The target is a pyridoxamine 5'-phosphate oxidase N-terminal domain-containing protein from the Terrabacteria group.

Target sequence: MNDVVKFLSENPVQYLATVGRDGKAKCRPFMFCFEKDGRLWFCTNNQKEVYADMQNNPYIEVCVSNAGFAWIRLNDKAVFENNMEVKQACLDNPIVKQQYQSADNPIFEVFYLVEGNATIADFSGNPPRQFEL

Starting minibinder: RRLEDYDEDFEIIIYEKKGEIVIRVIFYTDDGEYDMNPMRFPKSESKEEILKKAEYNVQIFLIEAYEFDPEEFEKLVKRVKERIKKLLEEILS

Predicted structure:
Amino acid sequence: MNDVVKFLSENPVQYLATVGRDGKAKCRPFMFCFEKDGRLWFCTNNQKEVYADMQNNPYIEVCVSNAGFAWIRLNDKAVFENNMEVKQACLDNPIVKQQYQSADNPIFEVFYLVEGNATIADFSGNPPRQFEL
Amino acid sequence: RRLEDYDEDFEIIIYEKKGEIVIRVIFYTDDGEYDMNPMRFPKSESKEEILKKAEYNVQIFLIEAYEFDPEEFEKLVKRVKERIKKLLEEILS
């Protein structure tokens, strides 16, 4: 978990893939928010396609590489929770605050990942490192 | 002093005020103009750190405001970063 959080925090601009409602893969840039209470938190807007996709099928993959050509894959299930403490923490980022203004904005959603694993890999020839979430 | 750069998809304004470098980015889309809150950095901060933070703020703004195709996102961010870099080098010279 600490190595996963470190990788995500050092490379917070990522890509998140969903199963589209048409059964096809969809992908867009996405941001990792933070780890809190052993959970990896993300935020989104419930008017976006990514939210509708996750409501229909909550299984996603997040991927990002770093400048050294290592990469992480999170293959997990998204769980949405109306968590006001987490929403307030997301708003500490002034850009997120600009978008939503307050934690009780009805379009503002947060979610965490469960039931999955994280894989950190590179071109060293060593086997990929596996982490359970 | 105040410097500006215009592109068909965005405008960047950079100026110095009260010991700070202020960077303002306005995005132009089919749906209208989207003005980022101005980014403010102490003039004492290195040009490299300012650019890194500005790029991050641009990325997060675009992620939160839109749902981009990955290629369009990466190309737009690269163009904005290159223009901020040039303006930053000029205003700090």
């Amino acid at each position: 978990m600490n190595d996963v959080v470190k990788f995500l925090s050092e490379n917070p601009v990522q890509y998140l893939a969903t199963v589209g409602r048409d059964g096809k893969a969809k992908c867009r840039p996405f941001m990792f928010c933070f780890e809190k209470d052993g959970r990896l938190w993300f935020c989104t807007n419930n008017q976006k396609e990514v939210y509708a996709d996750m409501q229909n099928n909550p299984y996603i993959e997040v991927c990002v590489s770093n400048a050294g050509f290592a990469w992480i894959r999170l293959n997990d299930k998204a769980v949405f929770e109306n968590n006001m403490e987490v929403k307030q923490a997301c708003l500490d980022n002034p850009i997120v605050k600009q978008q939503y203004q307050s934690a009780d904005n009805p379009i503002f959603e947060v979610f965490y990942l469960v039931e999955g694993n994280a894989t950190i890999a590179d071109f060293s020839g060593n086997p990929p490192r596996q982490f359970e979430l | 002093r105040r410097l500006e750069d215009y592109d068909e998809d965005f405008e960047i304004i950079i100026y110095e005020k009260k010991g700070e470098i202020v960077i303002r980015v306005i995005f132009y889309t089919d749906d209208g103009e989207y003005d980022m809150n101005p980014m403010r950095f102490p003039k004492s901060e290195s040009k490299e750190e300012i650019l890194k933070k500005a790029e991050y703020n641009v990325q997060i703004f675009l992620i939160e405001a839109y749902e981009f195709d990955p290629e369009e996102f990466e190309k737009l961010v690269k163009r904005v970063k290159e223009r901020i870099k040039k303006l930053l080098e000029e205003i700090l010279s």

All structures and binding outcomes described here were computed rather than measured.

Trial 1 applied M36W+I63V to the starting design. Loop residue M36 grazed target Q98, while I63, in the first helix, lay against target V13, P29 and F30 and made a backbone hydrogen bond to target K48. Predicted affinity was lower. W36 reached target I95 and Q98, but V63 lost V13, and binder E64 and Y66 also gave up contacts. Valine may have been too short for this hydrophobic patch, or the bulky tryptophan may have shifted the binder.

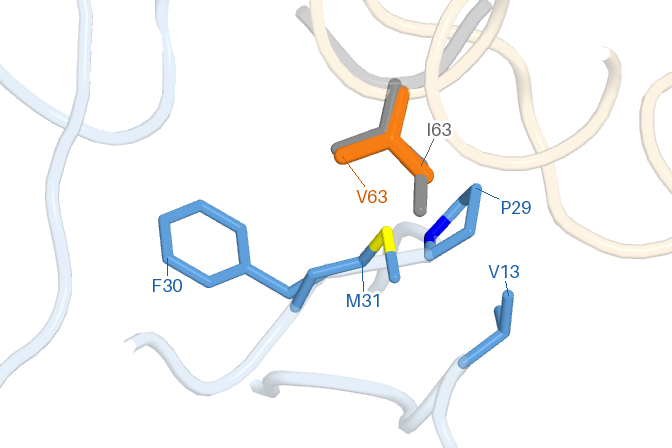
I63V beside target V13, P29, F30 and M31, with the old side chain gray, the new one orange and target residues blue. Dashes in these pictures mark polar contacts in a single prediction; the description keeps to bonds found in a majority of the models.

Trial 2 combined R1G+Q59M. R1 had no lasting contact with the target, and Q59, in the first helix, rested on target V13. The variant was expected to be a weaker binder. M59 still touched V13 and G1 stayed clear, so the contacts did not explain the decline.

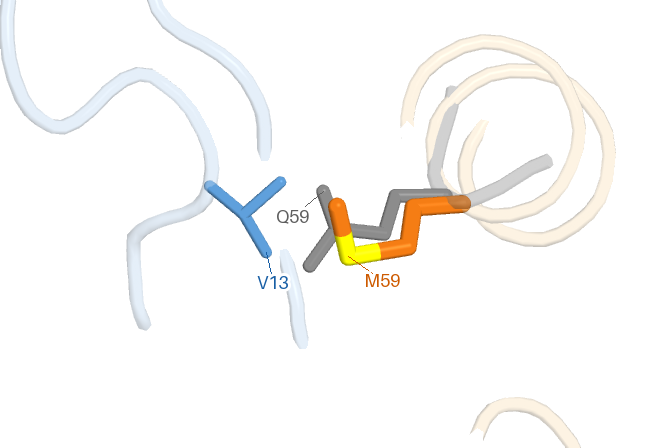
Q59M beside target V13.

In trial 3 the mutations were A65L+E67L+F73I. A65 brushed target Q99, and F73, in the second helix, covered target V13 and P29. Loop residue E67 formed a salt bridge with target R28, lay along K48 and hydrogen-bonded to the backbone of E49 and V50. Predicted affinity was far lower, and no reliable complex emerged. Leucine cannot accept glutamate's hydrogen bonds, a plausible cost, though either other mutation could have contributed.

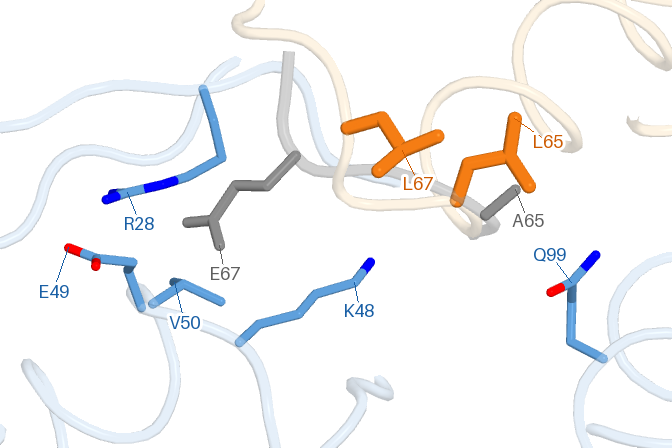
E67L and A65L overlaid on the parent's pose, near target R28, K48, E49, V50 and Q99.

Trial 4 tested I60V+F68Y+F73L. In the first helix, I60 sat against target M31 and I95, while loop residue F68 shared target P29 with F73. This design was expected to be a much weaker binder, and its placement was uncertain. Altering both phenylalanines may have undone their fit around the proline, whose ring stacks well against aromatic faces.

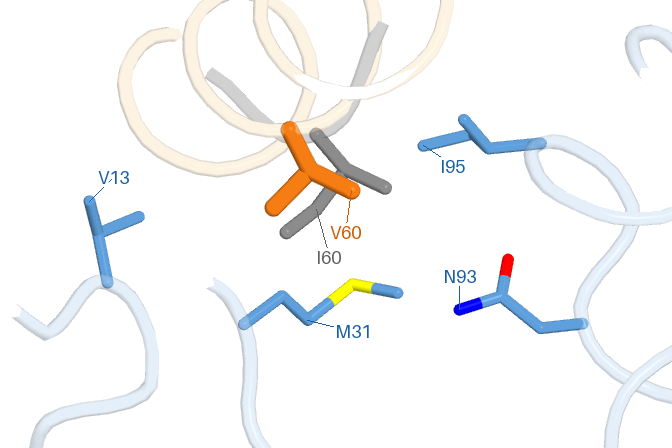
I60V among target V13, M31, N93 and I95.

Trial 5 introduced I60E+E64L. I60 faced target M31 and I95, and E64, a helical turn along, touched target V96 and Q99 and made a backbone hydrogen bond to K48. Predicted affinity fell sharply, with no dependable binding mode. Burying a carboxylate against methionine and isoleucine was probably costly, although the loss of a polar side chain at 64 could also have mattered.

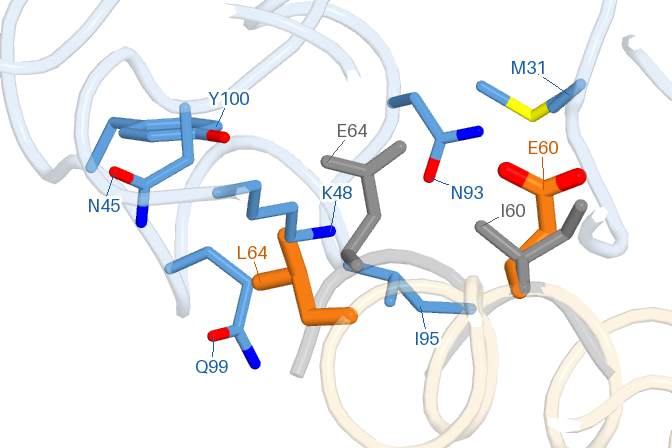
E64L and I60E overlaid on the parent's pose, near target M31, K48, I95, Q99 and Y100.

Trial 6 paired Q59E+A65E, replacing the glutamine on target V13 and the alanine at the edge of target Q99. A much weaker binder was expected, and it could not be placed with confidence. Neither new charge had an obvious positive partner, and E65 may have been repelled by binder E64 and E67.

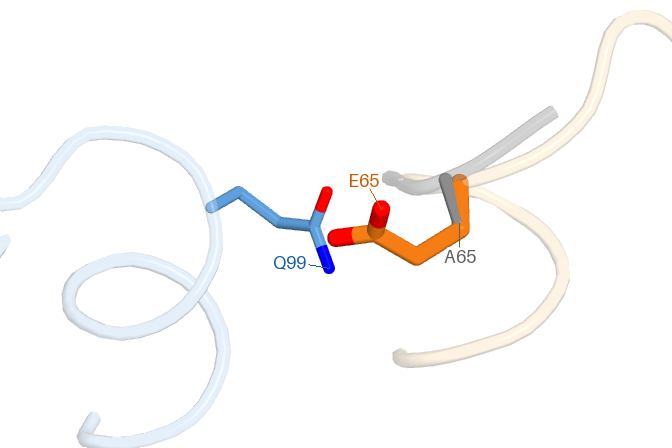
A65E overlaid on the parent's pose, beside target Q99.

Trial 7 used Q59M+I91L, changing the neighbor of target V13 and a second-helix residue away from the interface. Predicted affinity was lower. M59 kept its contact, but binder F68 came off target P29. Q59M had now accompanied a decline with different noncontacting partners, suggesting that glutamine suited this position better than methionine.

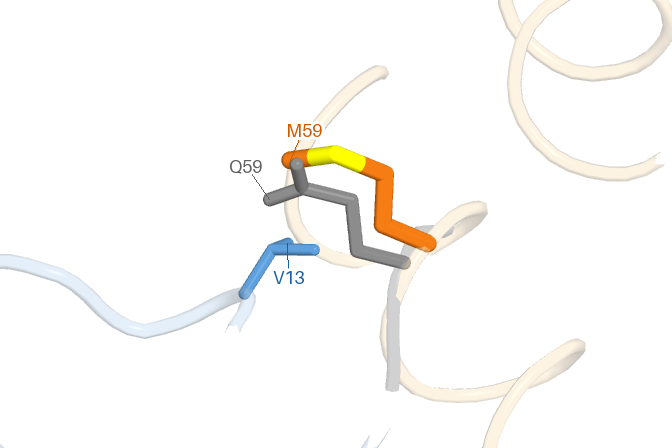
Q59M next to target V13.

Trial 8 made N57L+F68Y. N57, in the first helix, touched target I95, and F68 lay on target P29. The result was expected to be a far weaker binder. Neither new side chain held a contact, binder E64 lost target V96, and binder Y66 lost its backbone bond to target K48. Tyrosine's added hydroxyl may have displaced the loop, though it was not tested alone.

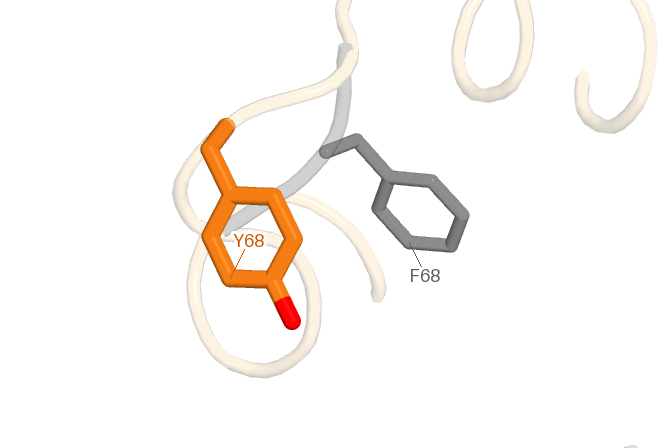
F68Y with the old binder overlaid on the new pose, and no target residue near enough to draw.

Trial 9 brought together I63V+F68D+F73I. All the original side chains met target P29, and I63 and F73 also met target V13. Predicted affinity dropped steeply, leaving no credible bound arrangement. Shrinking these residues while adding a charge likely removed too much nonpolar cover from the patch.

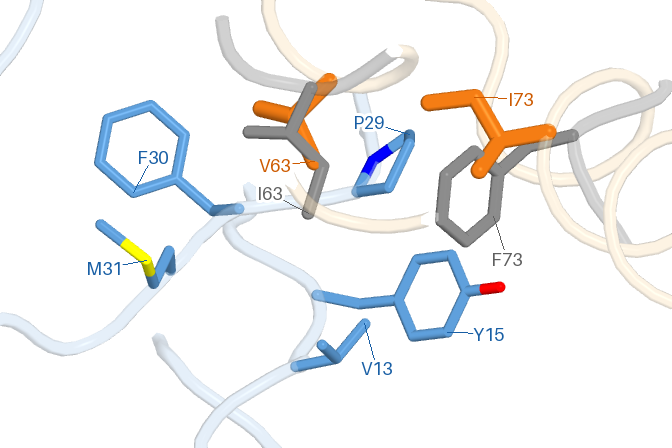
I63V and F73I overlaid on the parent's pose, near target V13, Y15, P29, F30 and M31.

Trial 10 examined Q59D+A65H+F73Y, at positions touching target V13, Q99 (lightly), and V13 with P29, respectively. The variant was expected to be a much weaker binder, and its docking was unresolved. Aspartate is a poor helix former and a poor partner for valine, and a hydroxyl at 73 may not have fitted, but these effects could not be separated.

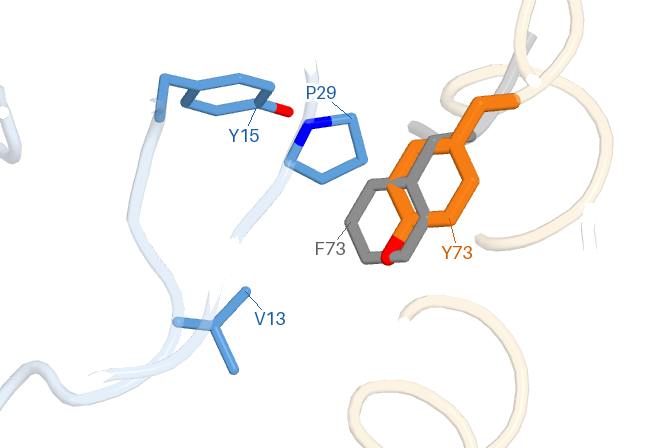
F73Y overlaid on the parent's pose, near target V13, Y15 and P29.

Trial 11 introduced D35Y+F68L. D35, on the fourth strand, hydrogen-bonded through its backbone to target Q98, and F68 rested on target P29. Predicted affinity was higher, and this design became the parent sequence. Y35 kept the backbone bond, while L68 only skimmed target R28 and P29. Binder E67 lost its packing against target R28 and V50, along with the salt bridge. The contacts did not account for the gain, but suggested that neither that bridge nor a ring at 68 was essential.

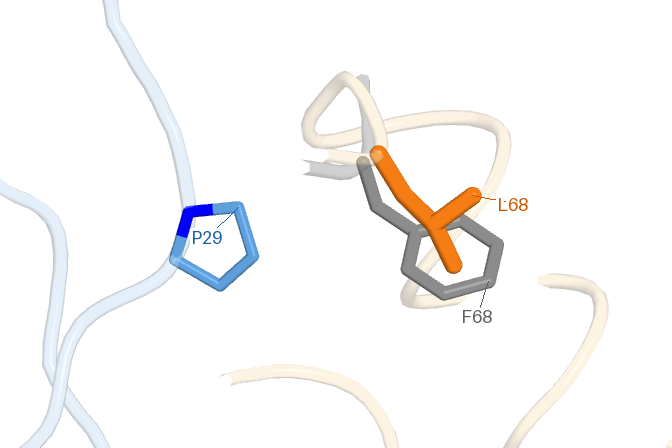
F68L beside target P29.

Trial 12 added K17E+I60A+Y66M. K17, on the second strand, was away from the target, I60 met target M31 and I95, and loop residue Y66 bonded to target K48 through its backbone. This variant was expected to be a stronger binder and became the parent sequence. A60 and M66 preserved those contacts. Binder Y56 traded target V13 for M31, and binder E64 gained target I95, while binder F61 lost I95 and E74 lost target Y15. Alanine may have let the helix settle closer, although the credit belonged to the whole set.

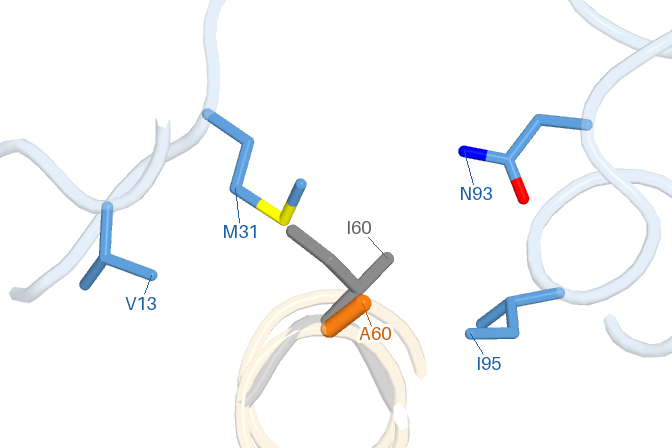
I60A among target V13, M31, N93 and I95.

Trial 13 tried F61Q+A65Y in the first helix, where F61 now leaned on target Q98 and A65 just reached target Q99. Predicted affinity was lower than for the parent sequence. Q61 touched target I95, Y65 met Q99, and binder Q61, Y34 and N37 all gained hydrogen bonds to Q98. Such bonds compete with water and may not have repaid the loss of phenylalanine or the added bulk at 65.

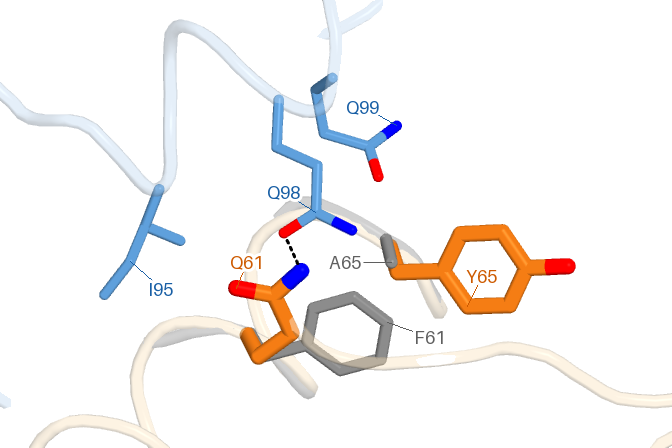
F61Q and A65Y near target I95, Q98 and Q99.

Trial 14 comprised I14M+Y28F+E64Q. Binder strand residues I14 and Y28 had no persistent target contacts, whereas E64 lay against target I95 and V96 and bonded through its backbone to K48. Predicted affinity was about the same, so the parent sequence stayed. Q64 reproduced those contacts, implying that a negative charge was not required there.

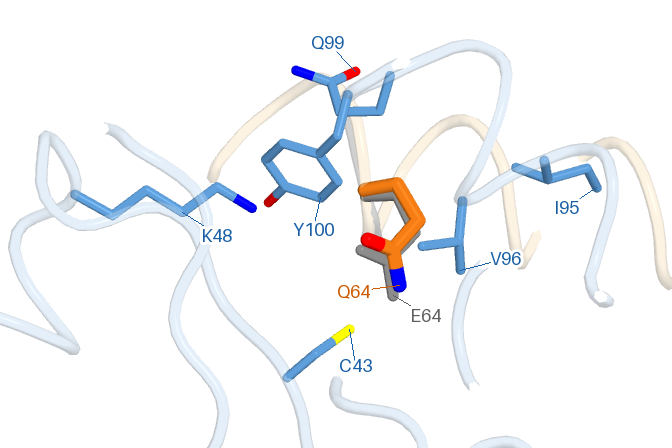
E64Q near target C43, K48, I95, V96, Q99 and Y100.

Trial 15 applied N57L+R79K+K86A. N57 touched target I95, and the other positions, in the second helix, were off the interface. The design was expected to be a comparable binder and was not carried forward. L57 held I95, and binder Y56, F61 and E64 gained contacts with target N93, I95 and M31, respectively, while binder I63 lost target V13. This tolerance of leucine pointed toward F68Y as the problem in trial 8, although the parent sequence differed.

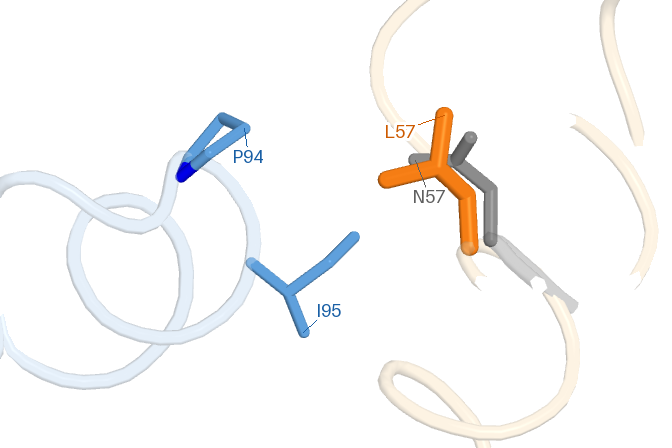
N57L beside target P94 and I95.

Trial 16 combined E64K+L68I+P70I. E64 engaged target K48, I95 and V96, L68 skimmed target R28 and P29, and P70, at the start of the second helix, nestled against target Y15, C27 and R28. Predicted affinity was far lower. The isoleucines kept their predecessors' contacts, but K64 retained only I95. Binder E67 lost its bond to the target V50 backbone and came near the like-charged target E49. Repulsion between K64 and target K48 may have unsettled the neighboring loop, though the isoleucines could share the blame.

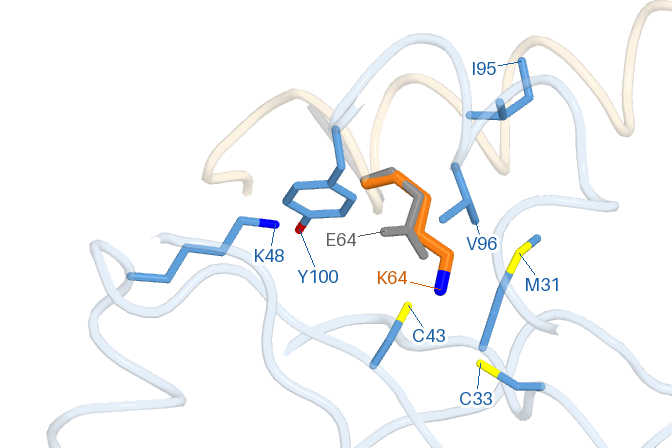
E64K near target M31, C43, K48, I95, V96 and Y100.

Trial 17 paired K52R+N57L in the first helix, where K52 made no regular contact and N57 touched target I95. Predicted affinity was essentially unchanged, and the parent sequence was retained. L57 and binder F61 met I95, and binder Y56 added target V13 and a hydrogen bond to N93. Again, extra contacts around this part of the helix brought no evident benefit.

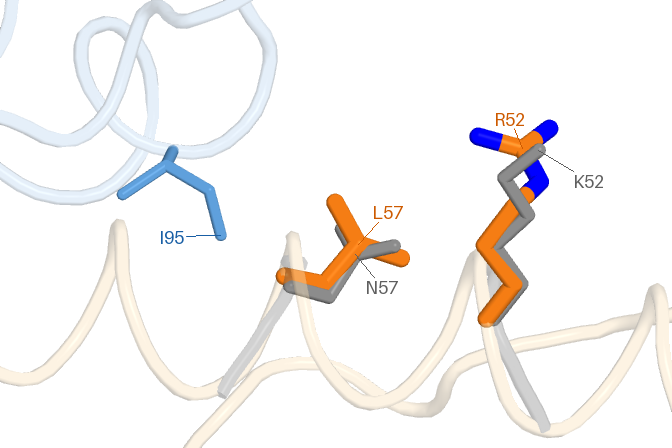
N57L and K52R, with target I95.

The best design came from trial 12 and carried K17E+D35Y+I60A+Y66M+F68L. It was expected to be a stronger binder than the starting design, and its interface was modelled with confidence.

Final sequence: RRLEDYDEDFEIIIYEEKGEIVIRVIFYTDDGEYYMNPMRFPKSESKEEILKKAEYNVQAFLIEAMELDPEEFEKLVKRVKERIKKLLEEILS

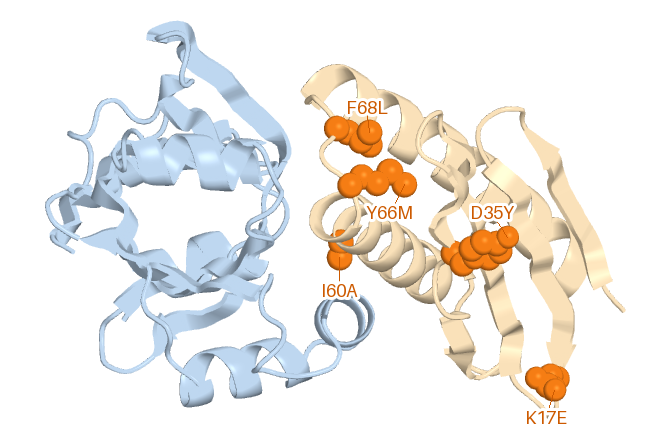
The final complex, with the target pale blue, the binder pale orange and side chains that differ from the start as orange spheres.

The predictions favor hydrophobic cover over target V13, P29, F30 and M31, supplied by binder I63 and F73, with Y56 alongside and P70 against target Y15, C27 and R28. Every variant altering 63 or 73 fared worse, though always with other mutations present. Alanine suffices at binder position 60, facing target M31 and I95, and leucine at 68, while 57 accepts asparagine or leucine.

The polar anchors largely involve backbone atoms. Binder residues 63, 64 and 66 bond to target K48, binder 35 bonds to target Q98, and binder E67 bonds to the main chain of target E49 and V50. The models favor keeping glutamate at 67, glutamate or glutamine at 64, glutamine at 59, phenylalanine at 61 and alanine at 65. With the caution that mutations came in groups, they argue against acidic residues at 59, 60 or 68, tyrosine at 68, lysine or leucine at 64, and larger side chains at 65.